A binder for this site on the DUF2007 domain-containing protein from Prolixibacteraceae had to cover a mostly helical surface where leucines and isoleucines lay among glutamates and lysines. The chemical problem was to bury the hydrocarbon while leaving the charged groups with water or a polar partner.

Target sequence: MEKDLVIVYSSDQDYQVQIAKELLDENEIESFTLNQHDSVIPTIGVIELYVNKKDQENAEKILKKLKN

Starting nanobody (VHH): QVQLQESGGGLVQPGGSLRLSCAASGLTSSNFVMSWYRQAPGKERELVATTLKRGDLTQYADSVKGRFTISRDNAKNTVSLQMNSLKPEDTAVYYCNLWRLKNGKEYDYWGQGTQVTVSS

The predicted pose of the binder on its target:
Amino acid sequence: MEKDLVIVYSSDQDYQVQIAKELLDENEIESFTLNQHDSVIPTIGVIELYVNKKDQENAEKILKKLKN
Amino acid sequence: QVQLQESGGGLVQPGGSLRLSCAASGLTSSNFVMSWYRQAPGKERELVATTLKRGDLTQYADSVKGRFTISRDNAKNTVSLQMNSLKPEDTAVYYCNLWRLKNGKEYDYWGQGTQVTVSS
């Protein structure tokens, strides 16, 4: 049975995703990055950040601190 | 209790510089995201800069990139904002914010604000 992962953040700038991941880590939320490089759609440079579904609400609250 | 005190605001000419400082007292740890926000008259408060506990990870609003630099001193629980090349549109009350989420509980502390005025 795979964990239920949900997307909570995405950016085409690696530094932005690094900040988001570190912020989640500092708040003890495990997160995972995914590049969609191997699709037929050219998404190189778009990085998606996922968390376990149980953490979605807290992760979204945390990531609001990063609003542009 | 936790108290935040901003300082360093004032009146400055366009192109000038100011350094804001925020000292936090009553904290039992440095595990806070530290940020500067600003609010101009009649506008919503906006994020200016954020620094994580790992102080080399910073984020800036597009309108201030290259002109403002946030820094923090975890030993003193102090966050600062160096503001260079100031413009009239930077006029606002600037607020220090410390924030964290721990065990599902949100801790969100705000200072009283310091006025920055850039004369046109």

Residues are numbered sequentially along each chain, not by an antibody scheme. Every structure, and every gain, loss or neutral effect described here, was a computational estimate rather than a measurement.

In the starting model, the binder's CDR2 lay along the target's Tyr15 to Glu26, using side chains for packing and backbone for hydrogen bonds. CDR3 reached the target's Asn27, Asn58, Lys61, Ile62 and Lys65. Each design was built on and compared with the baseline, the best sequence up to that point, which was initially this nanobody.

## Design 1: CDR2 and CDR3

The combination of L52V, L57D, N97G and E106Y was inferior by the score. No reliable pose emerged, so new contacts could not be assessed. The substitutions shortened the binder's Leu52, put a charge in place of its Leu57, and removed side chains that had bonded to the target's Lys65 and Lys61. Any of these could have mattered.

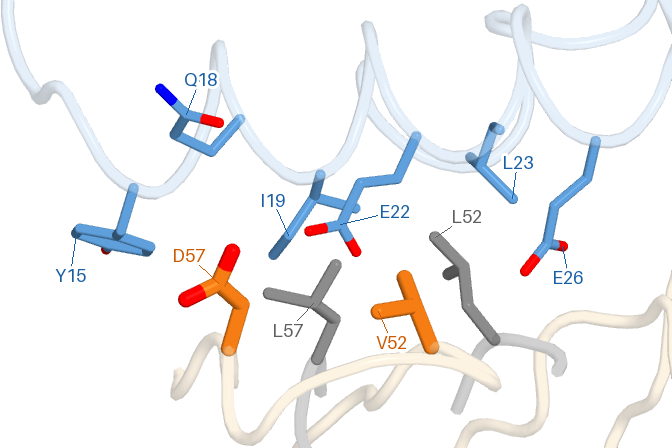
L52V and L57D near the target's Tyr15, Ile19, Glu22 and Leu23, with old side chains gray, new ones orange and target residues blue. Throughout, dashed lines are the polar contacts of just the one model drawn; a bond that most other predictions lack is treated as absent in the text.

## Design 2: position 57

L57Y alone lowered predicted affinity. The binder's Leu57 had rested against the target's Tyr15, Gln18 and Glu22, whereas the tyrosine variant could not be placed with confidence. A rigid ring may have fitted that surface less well.

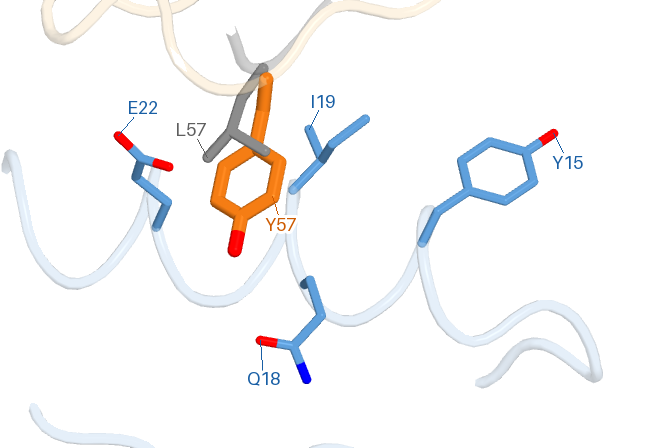
L57Y beside the target's Tyr15, Gln18, Ile19 and Glu22.

## Design 3: positions 52 and 101

L52M with L101P was predicted to destabilize the complex. The binder's Leu101 had touched the target's Asn58 and Ile62 and made a backbone hydrogen bond to Asn27. Proline restricts the backbone and lacks an amide hydrogen, but with an uncertain pose and two substitutions, the cause stayed open.

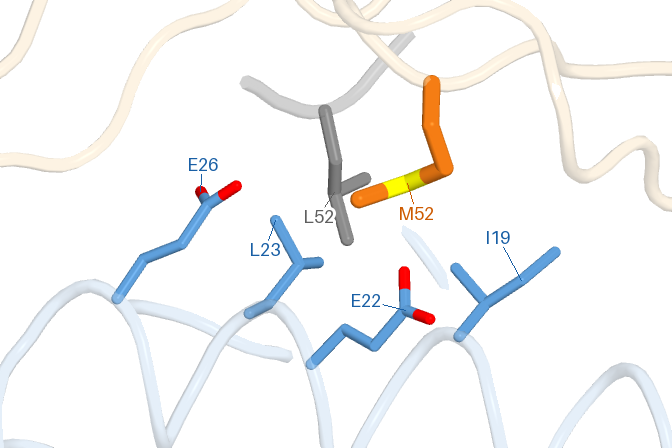
L52M among the target's Ile19, Glu22, Leu23 and Glu26.

## Design 4: position 52

On its own, L52F gave a predicted loss. The binder's Leu52 had nestled among the target's Ile19, Glu22, Leu23 and Glu26. No dependable pose was found with phenylalanine, suggesting that this spot required a particular shape as well as hydrophobicity.

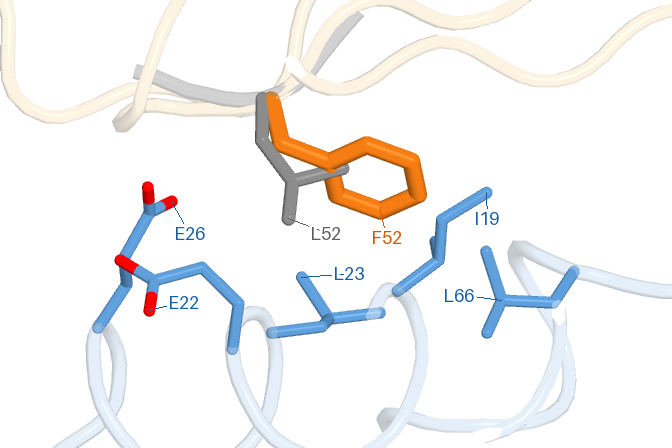
L52F laid onto the earlier design's pose, near the target's Ile19, Glu22, Leu23 and Glu26.

## Design 5: all three loops

Together, T28I, S30G, T58P and L101Y were inferior by the score, and the pose was unresolved. The binder's Thr28 and Ser30 had made no lasting contact, while its Thr58 and Leu101 had formed backbone hydrogen bonds to the target's Tyr15 and Asn27, respectively.

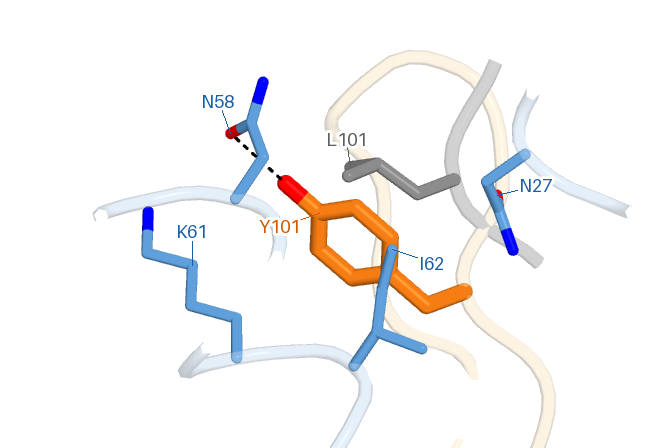
L101Y near the target's Asn27, Asn58, Lys61 and Ile62.

## Design 6: positions 58 and 101

Predicted affinity was also lower with just T58P and L101Y, again without a trustworthy pose. The CDR1 substitutions were therefore not needed for a loss. Proline could have disturbed the backbone bond to the target's Tyr15, or tyrosine could have fitted poorly beside Ile62.

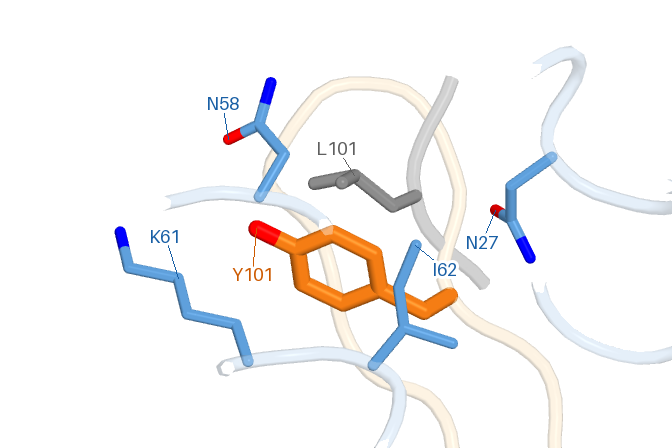
L101Y with the target's Asn27, Asn58 and Ile62.

## Design 7: positions 33 and 101

V33T with L101M produced a large predicted gain and became the baseline. In CDR1, Val33 had only grazed the target's Leu23, whereas Thr33 settled against it. The binder's Met101 kept the leucine's contacts with the target's Asn27, Asn58 and Ile62 and added packing on Lys61. Its longer, flexible chain plausibly reached the lysine's hydrocarbon stem, though the two substitutions shared the credit.

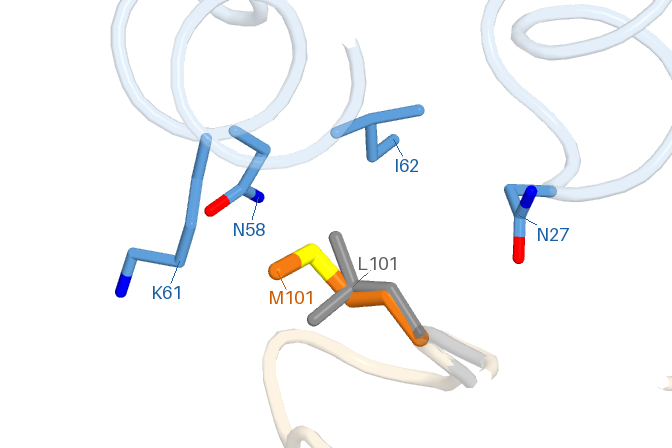
L101M against the target's Asn27, Asn58, Lys61 and Ile62.

## Design 8: CDR1 and CDR3

N31M, T33D, M101L and D108V were together predicted to destabilize the complex severely. No credible pose remained. The binder lost Asn31, which had hydrogen-bonded to the backbone of the target's Glu26, as well as Met101. A carboxylate at binder position 33, beside the target's nonpolar Leu23, was another possible cost. The binder's Asp108 had held no steady contact.

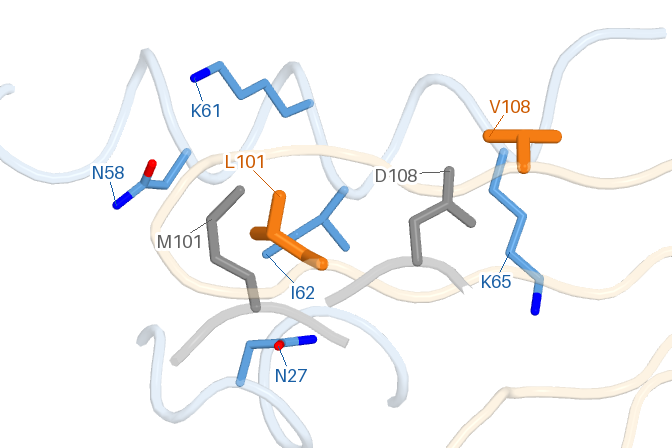
M101L and D108V near the target's Asn58, Lys61, Ile62 and Lys65.

## Design 9: position 99

W99Y was superior by the score and was carried forward. Like the tryptophan, the binder's Tyr99 lay against the target's Ile62 and Lys65. That lysine gained a salt bridge to the binder's Asp108 and lost its hydrogen bond to framework Tyr37. The smaller ring may have preserved the packing while allowing a better charge pairing.

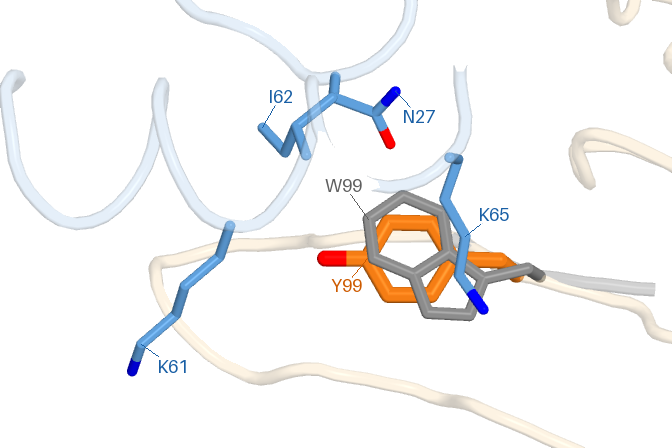
W99Y beside the target's Lys61, Ile62 and Lys65.

## Design 10: positions 31 and 54

Pairing N31K with R54N lowered predicted affinity. In this comparison, neither residue at binder position 31 made a steady contact. The binder's Arg54 had packed on the target's Glu22 and bonded through its backbone to Glu26, while Asn54 only brushed Glu26. The binder's Leu47 and Gln59 also lost contact with the target's Lys67. Removing a long, positive side chain from this acidic patch was the likelier cause.

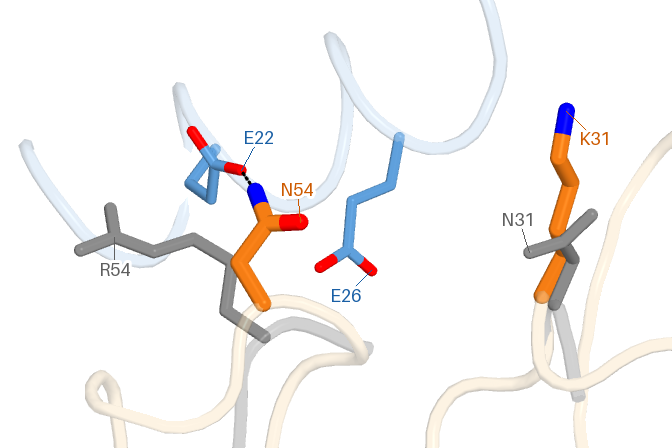
R54N and N31K with the target's Glu22 and Glu26.

## Design 11: CDR1 and CDR2

A large predicted loss followed T33L, L52N, K53H and R54H. The variant had no reliable pose. These substitutions replaced two binder residues touching the target's Leu23 and two basic ones near Glu26. Polar asparagine seemed ill suited to the space Leu52 had filled, but its effect was not isolated.

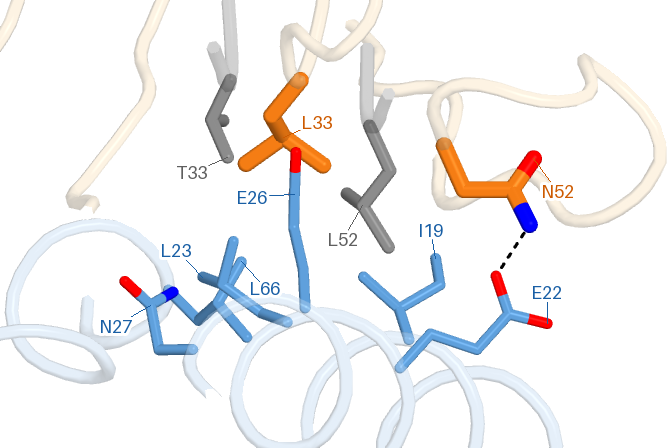
L52N and T33L near the target's Ile19, Glu22, Leu23 and Glu26.

## Design 12: positions 52 to 55

The set L52I, K53F, R54H and G55I was far inferior by the score. The binder's Ile52 still touched the target's Leu23 and Glu26 but missed Ile19 and Glu22. Phe53 and His54 retained the loop's backbone bonds to Glu26, and Ile55 reached Glu22. However, the binder's Leu57 and Thr58 both lost the target's Tyr15, and Leu47 lost Lys67. The loop appeared less well seated, despite new bonds from the binder's Arg100 to the target's Glu26 and Glu28.

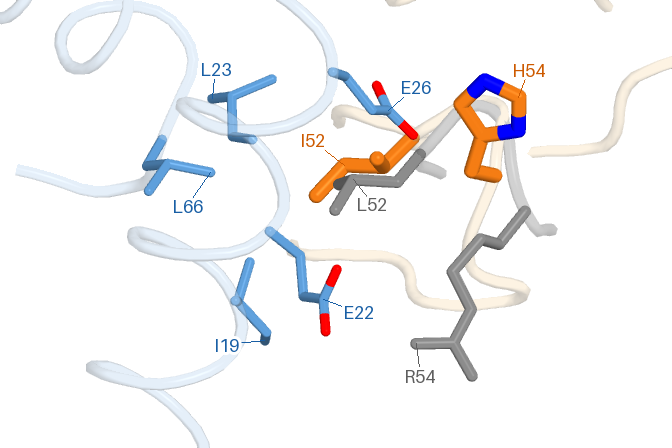
L52I and R54H beside the target's Ile19, Glu22, Leu23 and Glu26.

## Design 13: all three loops

Predicted affinity fell with T28I, T33V, G55P and M101L. The binder's Val33 still packed on the target's Leu23, and its Ile28 and Pro55 made no steady contact. Its Leu101 lacked methionine's contact with the target's Lys61, and its Leu57 lost Tyr15. This fitted a benefit from Met101 without proving one.

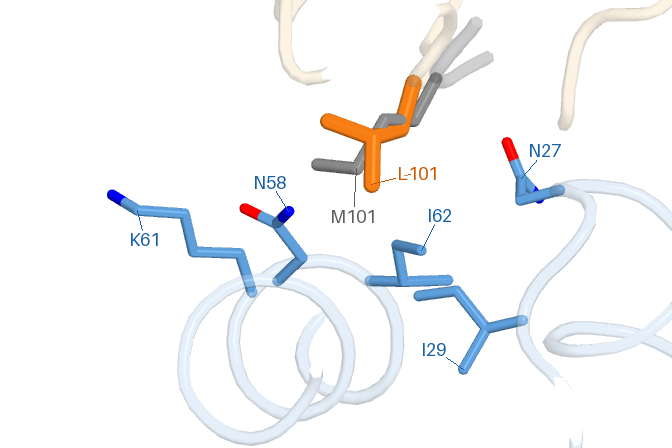
M101L near the target's Asn27, Asn58, Lys61 and Ile62.

## Design 14: CDR1 and CDR2

S30G, N31K, T50I and K53Y were jointly predicted to stabilize the complex, and all four entered the baseline. The binder's Ile50 traded threonine's hydrogen bond to the backbone of the target's Lys65 for packing on Lys65 and Leu66, plausibly burying more hydrocarbon. The binder's Lys31 now lay against the target's Glu26, while Tyr53 kept only its backbone bond there and Gly30 made no steady contact.

Elsewhere, the binder's Tyr37 regained its bond to the target's Lys65, Gln59 moved its backbone partner from Lys67 to Leu66, and Leu47 lost Lys67. No single substitution could be credited.

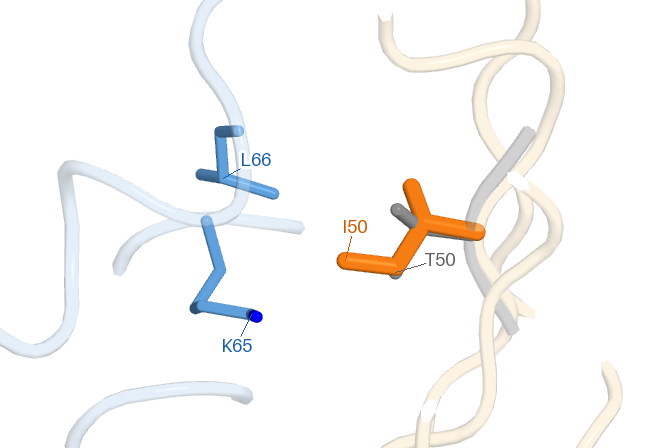
T50I against the target's Lys65 and Leu66.

## Design 15: position 100

R100K left predicted affinity essentially unchanged and was not retained. The binder's arginine had only skimmed the target's Asn27 and Glu28, and lysine skimmed Asn27 alone. Exchanging positive side chains at such a marginal contact evidently mattered little.

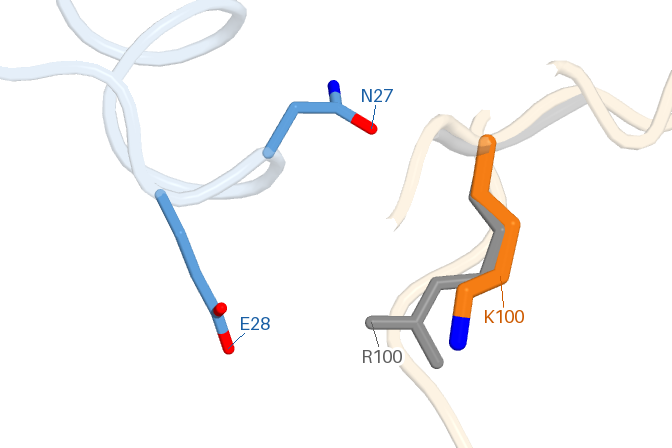
R100K near the target's Asn27 and Glu28.

## Design 16: position 101

M101Y resulted in a predicted loss. The binder's Tyr101 kept the backbone bond to the target's Asn27 and the packing on Asn58 and Ile62, but lost Lys61. It added packing on Asn27 and a hydrogen bond to Asn58, while the binder's Arg100 and Lys102 engaged the target's Glu28. Methionine's flexible fit was apparently worth more than these additions.

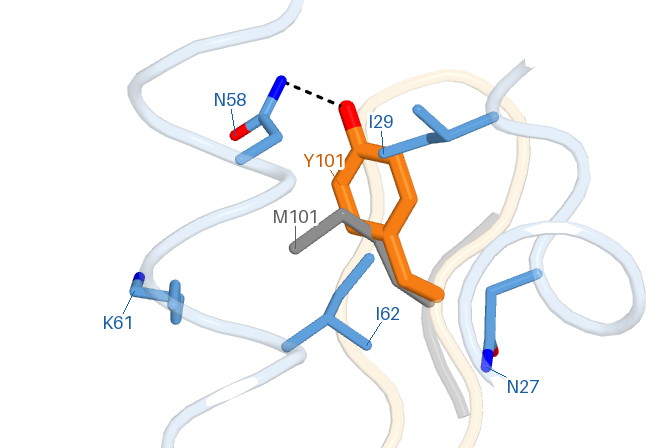
M101Y among the target's Asn27, Asn58, Lys61 and Ile62.

## Design 17: position 104

G104L was inferior by the score. Like glycine, leucine at this CDR3 position hardly reached the target's Asn58. The binder's Arg100 and Asn103 gained bonds to the target's Glu28, but Met101 lost Lys61, Tyr37 lost Lys65 and Lys31 lost Glu26. The loop may have depended on glycine's backbone freedom.

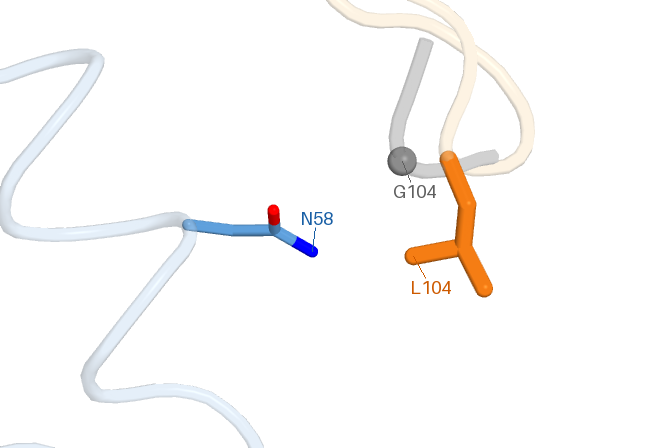
G104L near the target's Asn58.

## Design 18: position 104

G104I was predicted to destabilize the complex. Isoleucine also scarcely touched the target's Asn58, and the binder's Arg100 gained bonds to the target's Glu26 and Glu28. The contacts did not explain the loss, although a backbone preference for glycine would fit both substitutions here.

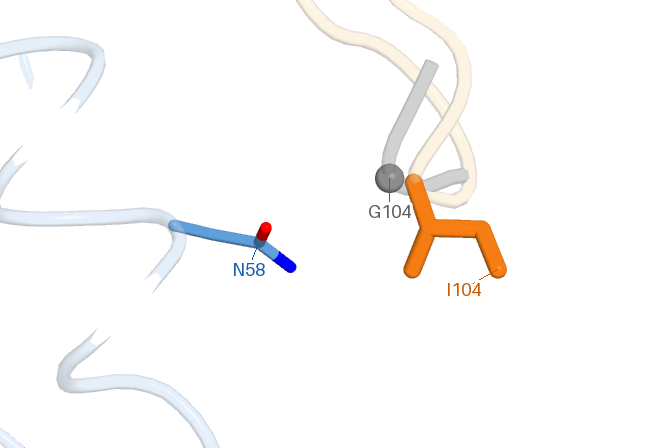
G104I near the target's Asn58.

## Design 19: positions 52 and 58

With L52F and T58N, predicted affinity was much lower. The binder's Phe52 touched the same target residues as leucine, but its Asn58 lacked Thr58's backbone bond to the target's Tyr15. The binder's Ile50 lost the target's Lys65 and Leu66, and Lys31 lost Glu26, although Thr33 gained a bond to Glu26 and Gln59 reached Ile19. The bulkier ring may have displaced its neighbors, consistent with the earlier loss from L52F alone.

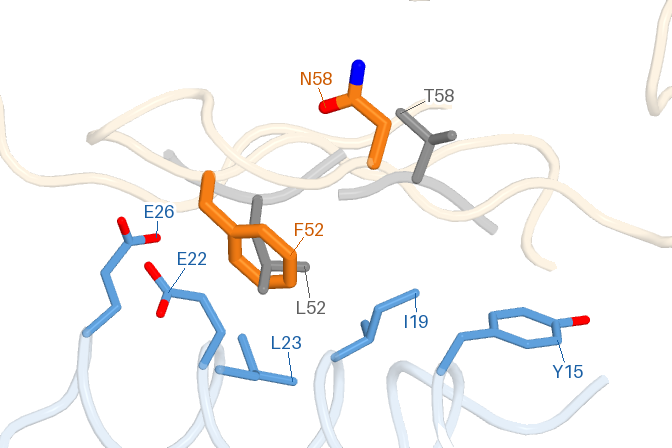
L52F and T58N with the target's Tyr15, Ile19, Glu22, Leu23 and Glu26.

## The resulting binder

Design 14 was the best overall, far superior to the start by the score and with a confidently modelled interface. It carried S30G, N31K, V33T, T50I, K53Y, W99Y and L101M.

Final sequence: QVQLQESGGGLVQPGGSLRLSCAASGLTSGKFTMSWYRQAPGKERELVAITLYRGDLTQYADSVKGRFTISRDNAKNTVSLQMNSLKPEDTAVYYCNLYRMKNGKEYDYWGQGTQVTVSS

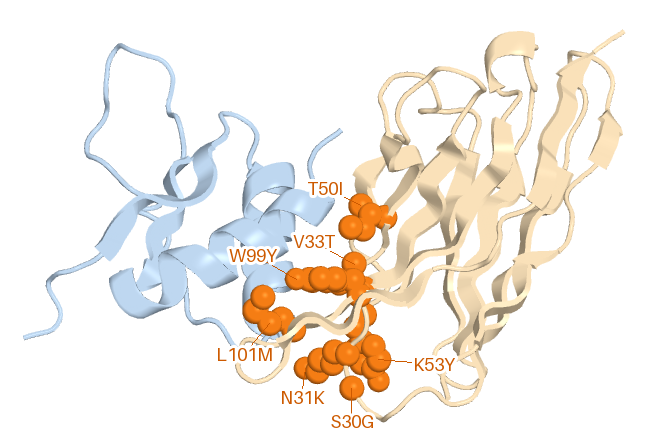
The whole final complex, with the target pale blue, the binder pale orange and side chains that differ from the start shown as orange spheres.

The predictions favored closely fitting aliphatic side chains in CDR2: Leu52 on the target's Ile19 and Leu23, Leu57 beside Tyr15, and Ile50 over Lys65 and Leu66. In CDR3, they favored flexible Met101 across the target's Asn58, Lys61 and Ile62, and tyrosine over tryptophan at position 99. Small Thr33 in CDR1 also covered the target's Leu23, though its benefit, like that of Ile50, was seen only in combination.

Around this packing, the favored model paired the binder's Arg54 with the target's Glu22, laid Lys31 against Glu26, and surrounded the target's Lys65 with the binder's Tyr37, Asn97 and Asp108. It preserved hydrogen bonds from the binder's backbone to the target's Tyr15, Glu26 and Asn27.

The predictions argued against phenylalanine at binder position 52, tyrosine at 57 or 101, and branched side chains in place of Gly104. Every design that replaced Leu52, Arg54 or Thr58 scored worse, though usually with other substitutions present. Extra bonds to the target's Glu28 appeared only in designs with lower predicted affinity, so the models favored preserving the central packing over reaching for that edge.